# Mutations in an antibody Fv against an archaeal MoaD family protein

The antibody covered a mostly β-strand surface of an archaeal MoaD family protein, along with neighboring loops and part of a helix. The site was largely polar and included several lysines and arginines.

Target sequence: MIHIQVRVFATLRKYLPAEFTLKIKKGTEIGKLFNLIFNRFPEAKESITSETEKDLYSRYILLKNGRNIVHLEKKKTILEKGDTISIFPPIGGGQLPTVSSF

Starting antibody sequences: VH: EVQLVQSGAEVKKPGESLRISCKGSGYTFTNYNIEWVRQMPGKGLEWMGDILLDESITNYSPSFQGHVTISADKSISTAYLQWSSLKASDTAMYYCARNSFTKGDSFDYWGQGTLVTVSS VL: DIVMTQTPLSLPVTPGEPASISCKSSQSLVGNELERRARTWYLQKPGQSPQLLIYWVSKRYSGVPDRFSGSGSGTDFTLKISRVEAEDVGVYYCQNIFDEVYTFGQGTKLEIK

Predicted complex (target, then binder):
């Protein structure tokens, strides 16, 4: 098992705590992360899931230690001990926030 | 109101088995981990292990691996700590606690404790 | 082999005086960013279960008076009480997480006088 921390930003904070930890199996892919979050916060699932777009990893921006997972292994990116995963919602206009602005 | 209610005090002899319980209420039991902590008479706190109730995964402190078994019955919101063969050195107060993911993996609610006395 | 060293182990205090309790891990237990942040303080009042005081190094748990504060750097973290009151008596425990193991300090018994 390993611990990671998750930070959520902007409108996601309406449905999730701004920061929390998860204890997960070693070797877990980031593609499992939303399922693990919904196991802890089942009421957030309806608010976060879009009727028009079901792939949350194409809708939301996920950074592993400040690096967008699109530049890593995408959904297959391995979560590692002590990782900080930052999740940003789609902003009106689809702009990516900078890590330094948080 | 979040509560963890533990089973009552136990007086046992060496070699006997024992299972003590911790029942959670006032929250969704399966959303949190349950931690077990030993306090030997006049001593400090020692983490024994936990159970991740969403995946039914148990983890043990190296000091307690093979000594105790942690389990749960989700249908009645209850976690268990179990010995197959008690020793006199198992005499202690045993606490269950809830792990808070939003508070740095701190133990935010504690049961009242179960005193286990093992004597010949 | 890794321990949390808590000092002092006994802390007699005159009411109204400040108190400070230190918790230190060995150099090999500096940990990653999460482990350095996941530093916690508990109080066990006489005859009671432990109760959460401070989490994330410096965050006060709900209902904890503002005379309690936490801080930390490197392998060290500290609990301070600006003005000790009679209700503060008990045993204080620090806690960290390292390599998926929760470790408590030995405890500091705070007493009046």
């Amino acid at each position: 098992m390993i611990h990671i921390q998750v930070r959520v930003f902007a409108t996601l904070r309406k449905y999730l705590p701004a920061e929390f930890t998860l204890k997960i199996k070693k070797g877990t892919e980031i593609g499992k992360l939303f399922n693990l979050i919904f196991n802890r916060f089942p009421e957030a699932k309806e608010s976060i899931t879009s009727e028009t777009e079901k792939d949350l990893y194409s809708r939301y921006i996920l950074l592993k230690n400040g690096r967008n997972i699109v530049h890593l292994e995408k959904k297959k990116t391995i979560l590692e001990k002590g990782d900080t995963i930052s999740i940003f919602p789609p902003i009106g206009g689809g702009q990516l926030p900078t890590v330094s602005s948080f | 109101e979040v509560q963890l209610v533990q089973s009552g005090a136990e007086v046992k002899k060496p070699g006997e088995s024992l299972r003590i319980s911790c029942k959670g209420s006032g929250y969704t039991f399966t959303n949190y981990n349950i931690e077990w902590v030993r306090q030997m008479p006049g001593k400090g706190l020692e983490w024994m292990g936990d159970i991740l109730l969403d995946e039914s995964i148990t983890n043990y402190s190296p000091s307690f691996q093979g000594h105790v078994t942690i389990s749960a019955d989700k249908s009645i919101s209850t976690a268990y700590l179990q010995w197959s063969s008690l020793k006199a050195s198992d005499t202690a107060m045993y606490y269950c606690a809830r792990n808070s993911f939003t508070k740095g993996d701190s133990f935010d609610y504690w049961g009242q404790g179960t005193l286990v006395t093992v004597s010949s | 082999d890794i321990v949390m060293t808590q000092t002092p182990l006994s802390l007699p205090v005159t009411p109204g005086e400040p108190a400070s309790i230190s918790c230190k891990s060995s150099q090999s237990l500096v940990g990653n960013e999460l482990e350095r942040r996941a530093r916690t303080w508990y109080l066990q009042k006489p005859g009671q279960s432990p109760q959460l005081l401070i989490y994330w190094v410096s965050k006060r748990y709900s209902g904890v008076p503002d005379r309690f504060s936490g801080s930390g750097s490197g392998t060290d973290f500290t609990l301070k009480i600006s003005r000790v009151e009679a209700e503060d008596v008990g045993v204080y425990y620090c806690q960290n997480i390292f390599d998926e193991v929760y470790t408590f300090g030995q405890g500091t018994k705070l007493e009046i006088k």

Residues were numbered sequentially along each chain, not by an antibody convention. All structures and binding changes were computed, and none was measured. Each round began from the best design so far, and its mutations were carried forward only where stated.

## 1. Heavy-chain Leu52

Glutamate in place of heavy-chain Leu52 was predicted to bind far worse than the starting design. This CDR-H2 leucine had rested against target Lys23, and the variant could not be placed reliably on the target. A lysine has a long hydrocarbon stem, so a nonpolar neighbor may have suited it better here than an opposite charge.

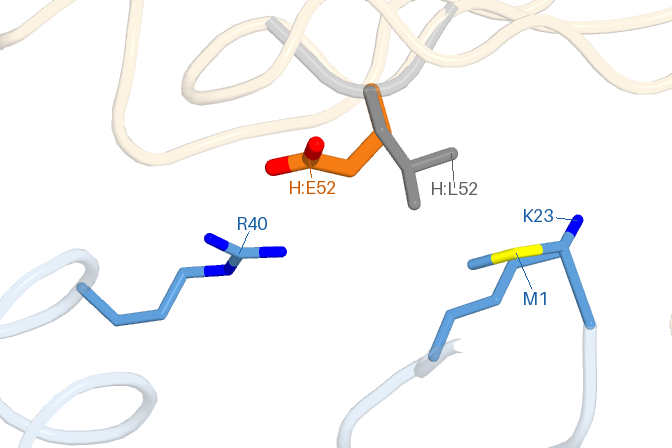
Glutamate (orange) in place of heavy-chain Leu52 (gray), overlaid on the earlier pose, with target Met1, Lys23 and Arg40 (blue). Dashes in these pictures mark polar contacts in a single prediction; a bond that most other predictions lack is treated as absent in the text.

## 2. Light-chain Glu100

With glutamine in place of light-chain Glu100, predicted affinity fell steeply. The CDR-L3 glutamate had lain along target Met1, Ile2 and His3, hydrogen bonding to the histidine's backbone and side chain. No dependable complex emerged. Because glutamine is similar in size, the carboxylate itself probably mattered.

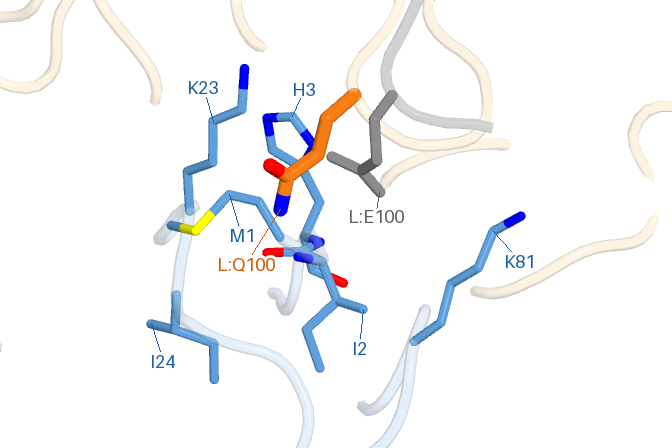
Glutamine in place of light-chain Glu100, overlaid on the earlier pose, with target Met1, Ile2 and His3.

## 3. Heavy-chain Asp105

Phenylalanine in place of heavy-chain Asp105 was predicted to diminish binding greatly. The CDR-H3 aspartate had hydrogen bonded to target His3 and Thr21. A bulky phenyl ring cannot replace those bonds, which may explain why the variant's position was uncertain.

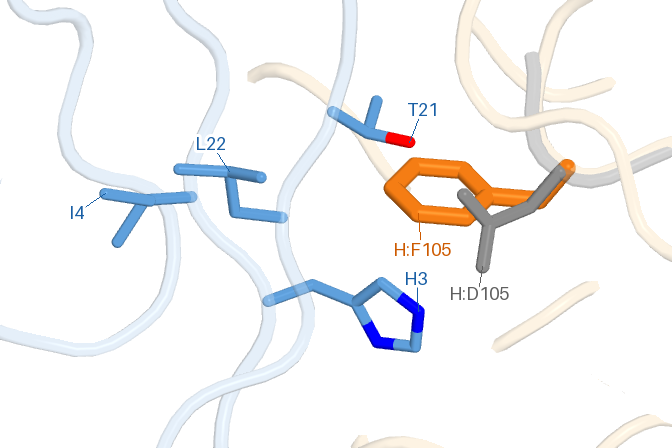
Phenylalanine in place of heavy-chain Asp105, overlaid on the earlier pose, with target His3 and Thr21.

## 4. Light-chain Glu35

Glutamine in place of light-chain Glu35 caused a large fall in predicted affinity. In CDR-L1, the glutamate had formed a salt bridge with target Lys81. The neutral variant gave no convincing complex, suggesting that the charge was useful in the starting design.

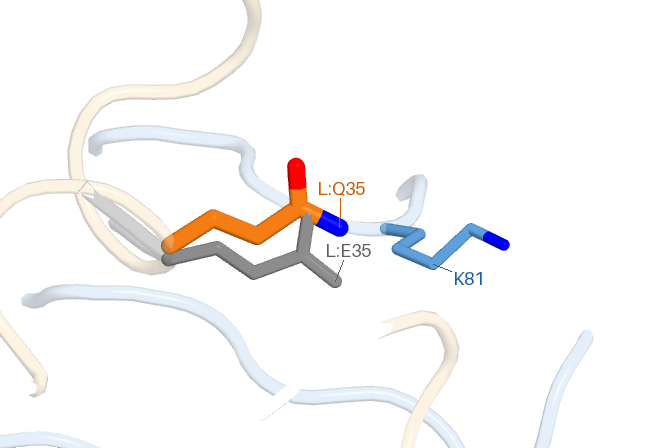
Glutamine in place of light-chain Glu35, with target Lys81.

## 5. Light-chain Trp56

With phenylalanine in place of light-chain Trp56, the antibody was predicted to bind much worse. The CDR-L2 tryptophan had leaned on target Thr21. The smaller ring perhaps filled that space poorly, although there was no trustworthy structure to confirm this.

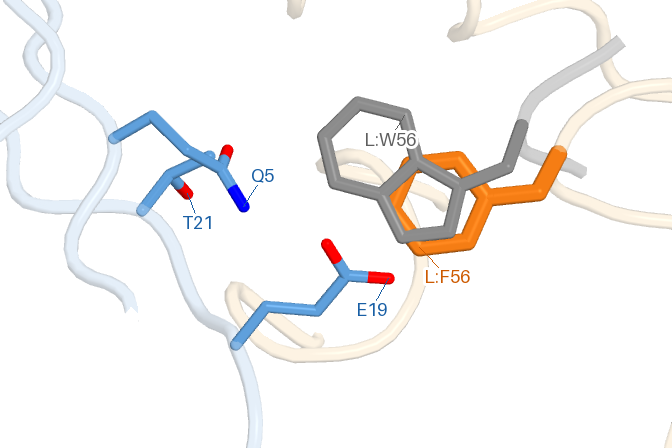
Phenylalanine in place of light-chain Trp56, with target Gln5, Glu19 and Thr21.

## 6. Light-chain Asp99

Serine in place of light-chain Asp99 was predicted to diminish binding sharply. This CDR-L3 aspartate had also paired with target Lys81. The variant found no clear orientation, plausibly because an uncharged hydroxyl cannot sustain a salt bridge.

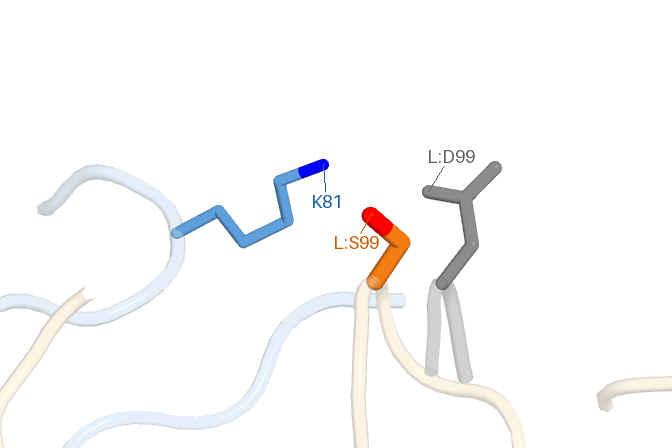
Serine in place of light-chain Asp99, with target Lys81.

## 7. Heavy-chain Ile57 and light-chain Glu33

This round combined tryptophan in place of heavy-chain Ile57 with threonine in place of light-chain Glu33, and predicted affinity fell markedly. The CDR-H2 isoleucine had touched target Met1 and Lys25, while the CDR-L1 glutamate had made a salt bridge with target Arg7. The new complex was unreliable, and added bulk, lost charge or both could have been responsible.

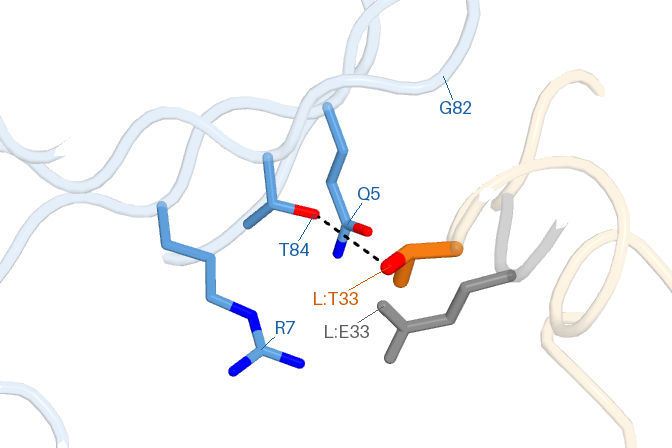
Threonine in place of light-chain Glu33, with target Gln5, Arg7 and Thr84.

## 8. Heavy-chain Ile57 and Asn59

Valine in place of heavy-chain Ile57, together with tyrosine in place of heavy-chain Asn59, was predicted to bind far worse. Both original CDR-H2 residues had contacted target Met1. Shrinking one while enlarging the other may have spoiled that fit, but the variant's placement was uncertain and the effects could not be separated.

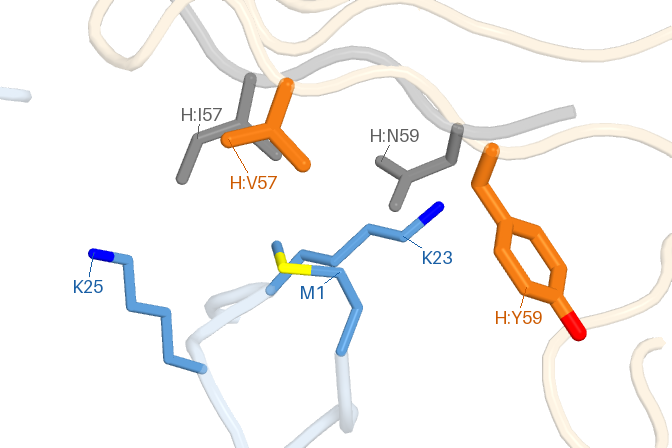
Valine and tyrosine in place of heavy-chain Ile57 and Asn59, with target Met1, Lys23 and Lys25.

## 9. Heavy-chain Thr102

Proline in place of heavy-chain Thr102 was predicted to diminish binding severely. The threonine had sat against target Pro17, and no credible arrangement emerged without it. Proline restricts the backbone and may have distorted CDR-H3, where the adjacent heavy-chain Phe101 had made backbone hydrogen bonds to target Thr21.

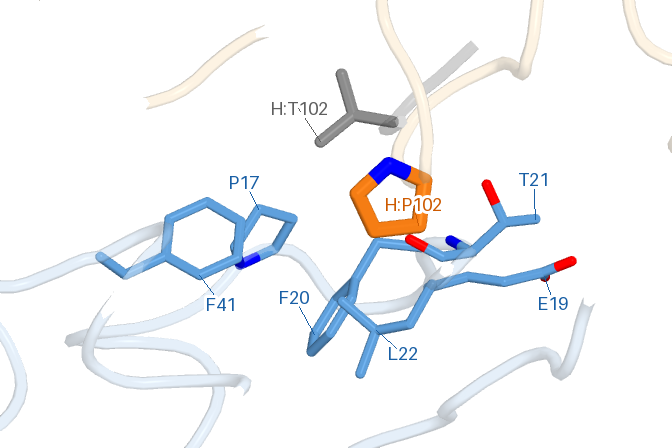
Proline in place of heavy-chain Thr102, overlaid on the earlier pose, with target Pro17, Phe20 and Thr21.

## 10. Heavy-chain Asn31

With valine in place of heavy-chain Asn31, predicted affinity rose. The CDR-H1 asparagine had only grazed target Asn39, Arg40 and Pro42. Valine settled against Arg40, and its backbone hydrogen bonded to that residue. A compact nonpolar side chain probably suited the arginine's stem, and this variant became the best design so far.

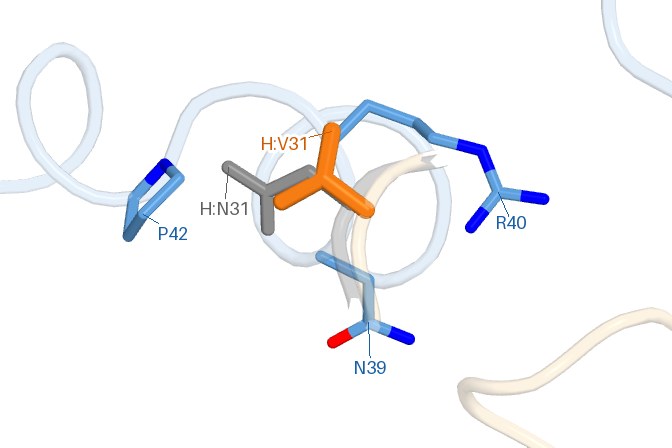
Valine in place of heavy-chain Asn31, with target Asn39, Arg40 and Pro42.

## 11. Light-chain Arg37

Asparagine in place of light-chain Arg37 was predicted to bind far worse than the round 10 design. Despite lying near the like charge of target Arg7, the CDR-L1 arginine had hydrogen bonded to target Gln5 and formed a salt bridge with target Glu19. Asparagine, shorter and neutral, made no lasting contact. Light-chain Leu34 also lost its packing against target Ile4 and Gln5, suggesting that the arginine had helped seat the loop.

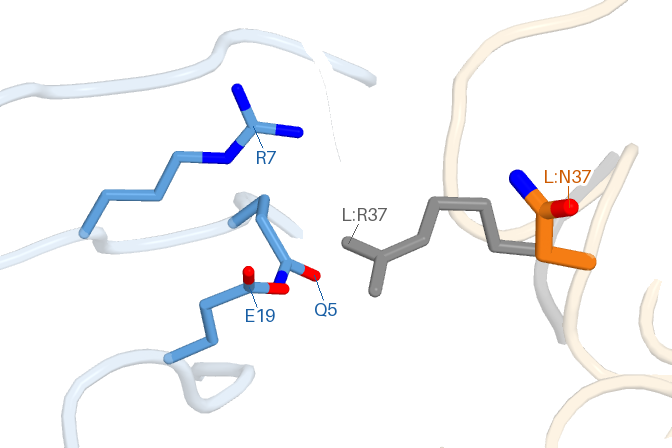
Asparagine in place of light-chain Arg37, with target Gln5, Arg7 and Glu19.

## 12. Heavy-chain Asp105 and light-chain Glu100

With serine in place of heavy-chain Asp105 and aspartate in place of light-chain Glu100, predicted affinity fell. Serine kept the hydrogen bond to target Thr21 but lost the one to His3. The new aspartate preserved the glutamate's bonds to target His3 and traded contact with Met1 for Lys81. Light-chain Ile97 and Tyr102 gained packing against target His3, while heavy-chain Phe101 lost contact with target Phe20. The missing hydrogen bond was a plausible cost, but neither mutation was tested alone.

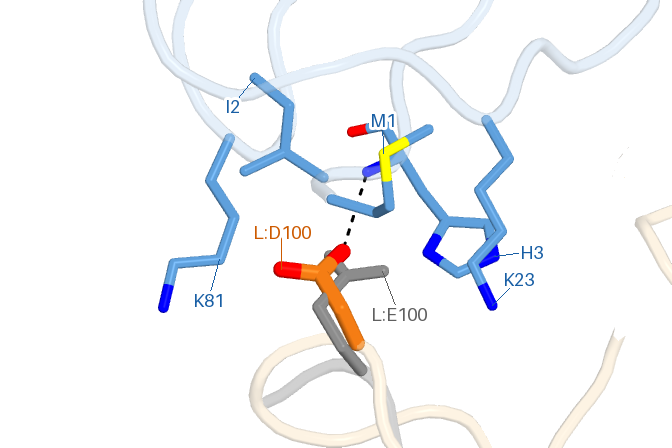
Aspartate in place of light-chain Glu100, with target Met1, His3 and Lys81.

## 13. Heavy-chain Ile57

Tyrosine in place of heavy-chain Ile57 was predicted to diminish binding. Isoleucine had reached both target Met1 and Lys25, whereas tyrosine retained only Met1, which heavy-chain Leu52 now also touched. The branched aliphatic side chain seemed to fit this spot better than a flat ring.

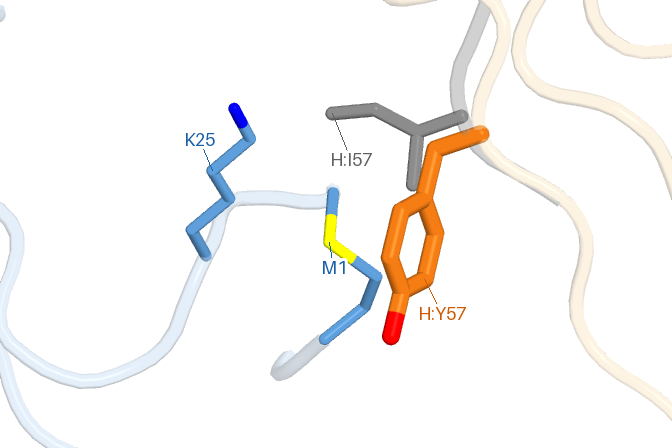
Tyrosine in place of heavy-chain Ile57, with target Met1 and Lys25.

## 14. Heavy-chain Asn59 and Phe101

A variant with alanine in place of heavy-chain Asn59 and leucine in place of heavy-chain Phe101 was predicted to bind much worse. The asparagine had contacted target Met1. The phenylalanine had nestled among target Phe20, Arg40 and Phe41, with its backbone bonded to Thr21. Losing the ring may have undermined this anchor, but the variant had no well-defined binding mode, and alanine could also have contributed.

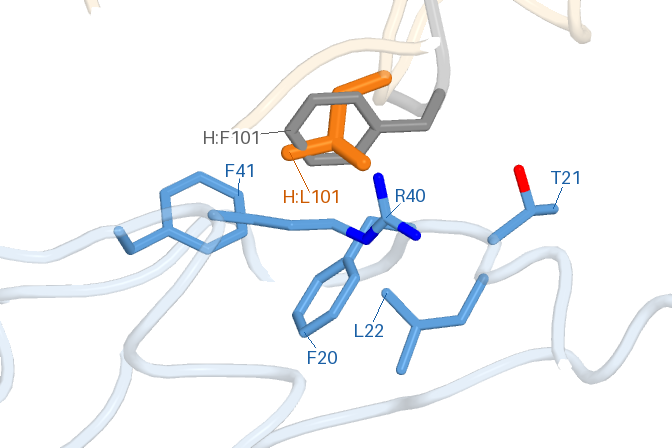
Leucine in place of heavy-chain Phe101, with target Phe20, Thr21, Arg40 and Phe41.

## 15. Heavy-chain Asp54

Phenylalanine in place of heavy-chain Asp54 was predicted to boost binding. The CDR-H2 aspartate's salt bridge with target Arg40 gave way to ring packing against target Asn39, and the neighboring heavy-chain Glu55 took over the bridge. The loop apparently gained contact surface without leaving the arginine unpaired. The mutation was carried forward.

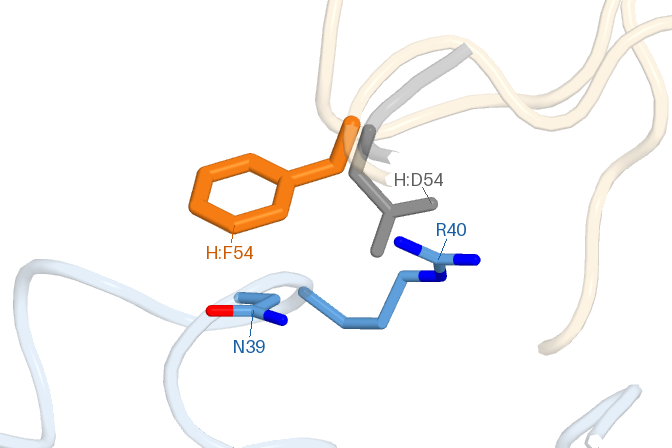
Phenylalanine in place of heavy-chain Asp54, with target Asn39 and Arg40.

## 16. Heavy-chain Asn33 and light-chain Glu100

With aspartate in place of both heavy-chain Asn33 and light-chain Glu100, predicted affinity rose above that of the round 15 design. The CDR-H1 asparagine had scarcely reached target Lys23 and Arg40, whereas its replacement formed salt bridges with both. Light-chain Asp100 again kept the bonds to target His3 and exchanged Met1 for Lys81.

Elsewhere, heavy-chain Glu35 paired with target Lys23, heavy-chain Asn59 touched target Met1, and light-chain Glu33 hydrogen bonded to target Thr84. Heavy-chain Phe101 lost contact with target Phe20, and light-chain Glu35 lost its bridge to target Lys81, so that bridge seemed dispensable here. The added charge plausibly suited this basic patch, although its contribution was not isolated. Both mutations were retained.

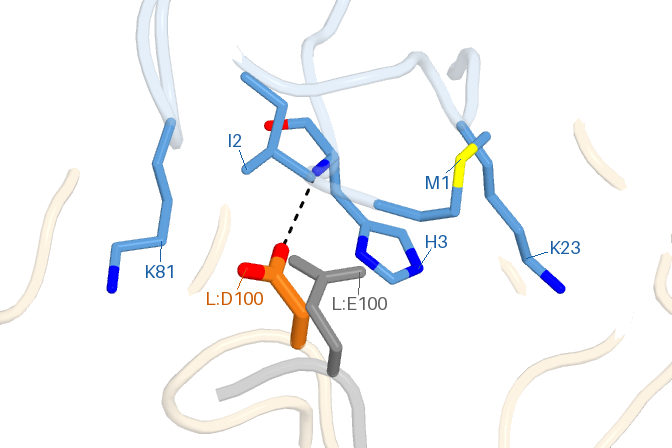
Aspartate in place of light-chain Glu100, with target Ile2, His3, Lys23 and Lys81.

## 17. Light-chain Ile97 and Val101

Valine in place of light-chain Ile97, combined with proline in place of light-chain Val101, was predicted to bind better. Isoleucine had pressed against target His3, which the new valine only brushed, and position 101 made no persistent contact before or after. Light-chain Phe98 gained a backbone hydrogen bond to target His3, light-chain Leu34 met target Gly82, and heavy-chain Phe101 regained target Phe20. Heavy-chain Asp33 and Glu35 lost their bridges to target Lys23, and heavy-chain Asn59 left target Met1.

These mixed changes did not clearly explain the gain, though CDR-L3 may have adopted a more suitable shape. Both mutations were kept.

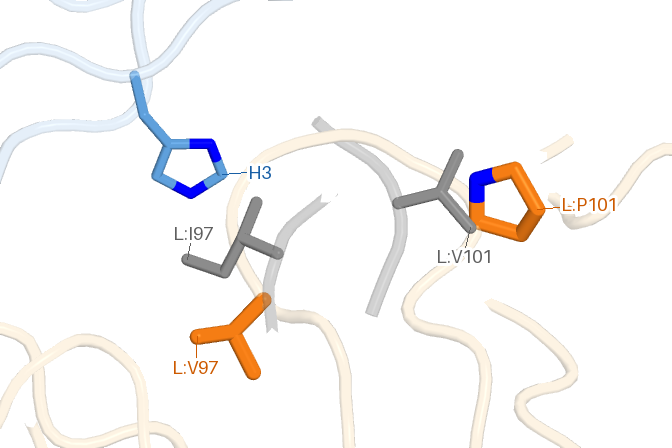
Valine and proline in place of light-chain Ile97 and Val101, with target His3.

## 18. Heavy-chain Leu52 and light-chain Arg37

With arginine in place of heavy-chain Leu52 and proline in place of light-chain Arg37, predicted affinity fell far below that of the round 17 design. The first mutation put a positive charge where leucine had lain against target Lys23. The second removed the side chain that had bonded to target Gln5 and Glu19. Either could have accounted for the lack of a reliable complex.

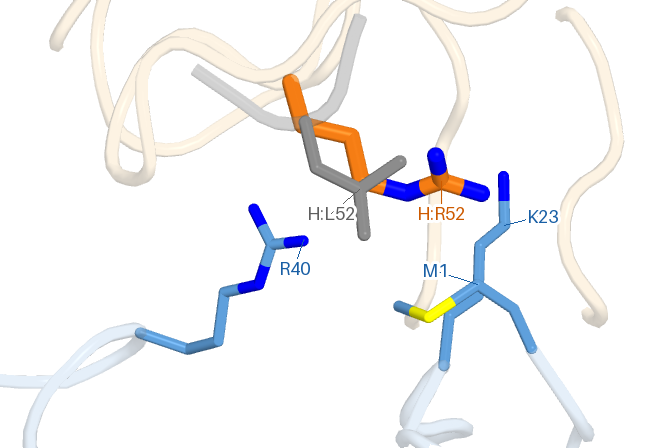
Arginine in place of heavy-chain Leu52, with target Met1, Lys23 and Arg40.

## The final design and what the predictions favored

The round 17 design was the best overall, with a confidently modelled interface and a predicted affinity far above that of the start. It carried heavy-chain Val31, Asp33 and Phe54, and light-chain Val97, Asp100 and Pro101.

Final sequences: VH: EVQLVQSGAEVKKPGESLRISCKGSGYTFTVYDIEWVRQMPGKGLEWMGDILLFESITNYSPSFQGHVTISADKSISTAYLQWSSLKASDTAMYYCARNSFTKGDSFDYWGQGTLVTVSS VL: DIVMTQTPLSLPVTPGEPASISCKSSQSLVGNELERRARTWYLQKPGQSPQLLIYWVSKRYSGVPDRFSGSGSGTDFTLKISRVEAEDVGVYYCQNVFDDPYTFGQGTKLEIK

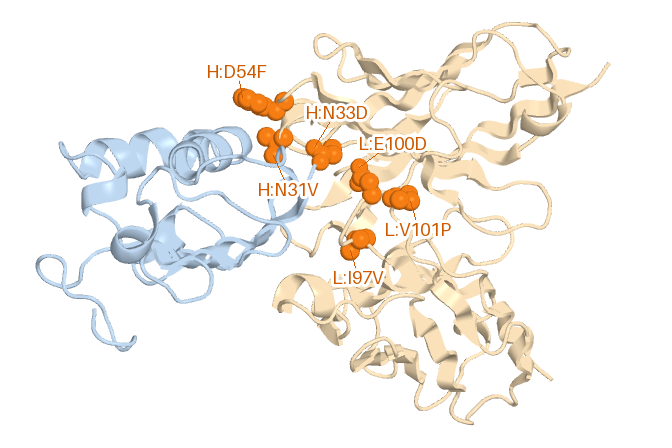
The final complex, with the target in pale blue, the antibody in pale orange and the mutated side chains as orange spheres.

The predictions favored acidic side chains facing the target's basic residues. In the final model, heavy-chain Asp33 and Glu55 paired with target Arg40, heavy-chain Asp50 and light-chain Asp100 with target Lys23, light-chain Glu33 with target Arg7, and light-chain Asp99 with target Lys81. Nonpolar packing was favored alongside these pairs: heavy-chain Val31 on target Arg40, Leu52 on target Lys23, Phe54 on target Asn39, and Ile57 on target Met1 and Lys25.

Along the strands, the preferred design placed aromatic heavy-chain Phe101 against target Phe20 and Phe41, with its backbone and the heavy-chain Asp105 carboxylate bonded to target Thr21. Light-chain Leu34 supplied packing at target His3, where Tyr102 and the Phe98 backbone of the same chain supplied hydrogen bonds. The long, basic light-chain Arg37 engaged target Gln5 and Glu19.

In the heavy chain, the predictions argued against charge at position 52, aromatic rings at 57 or 105, and proline at 102. In the light chain, they disfavored neutralizing the acids at 35, 99 or 100 and shortening Arg37 or Trp56. Mutations tried only in pairs were supported or disfavored only as pairs.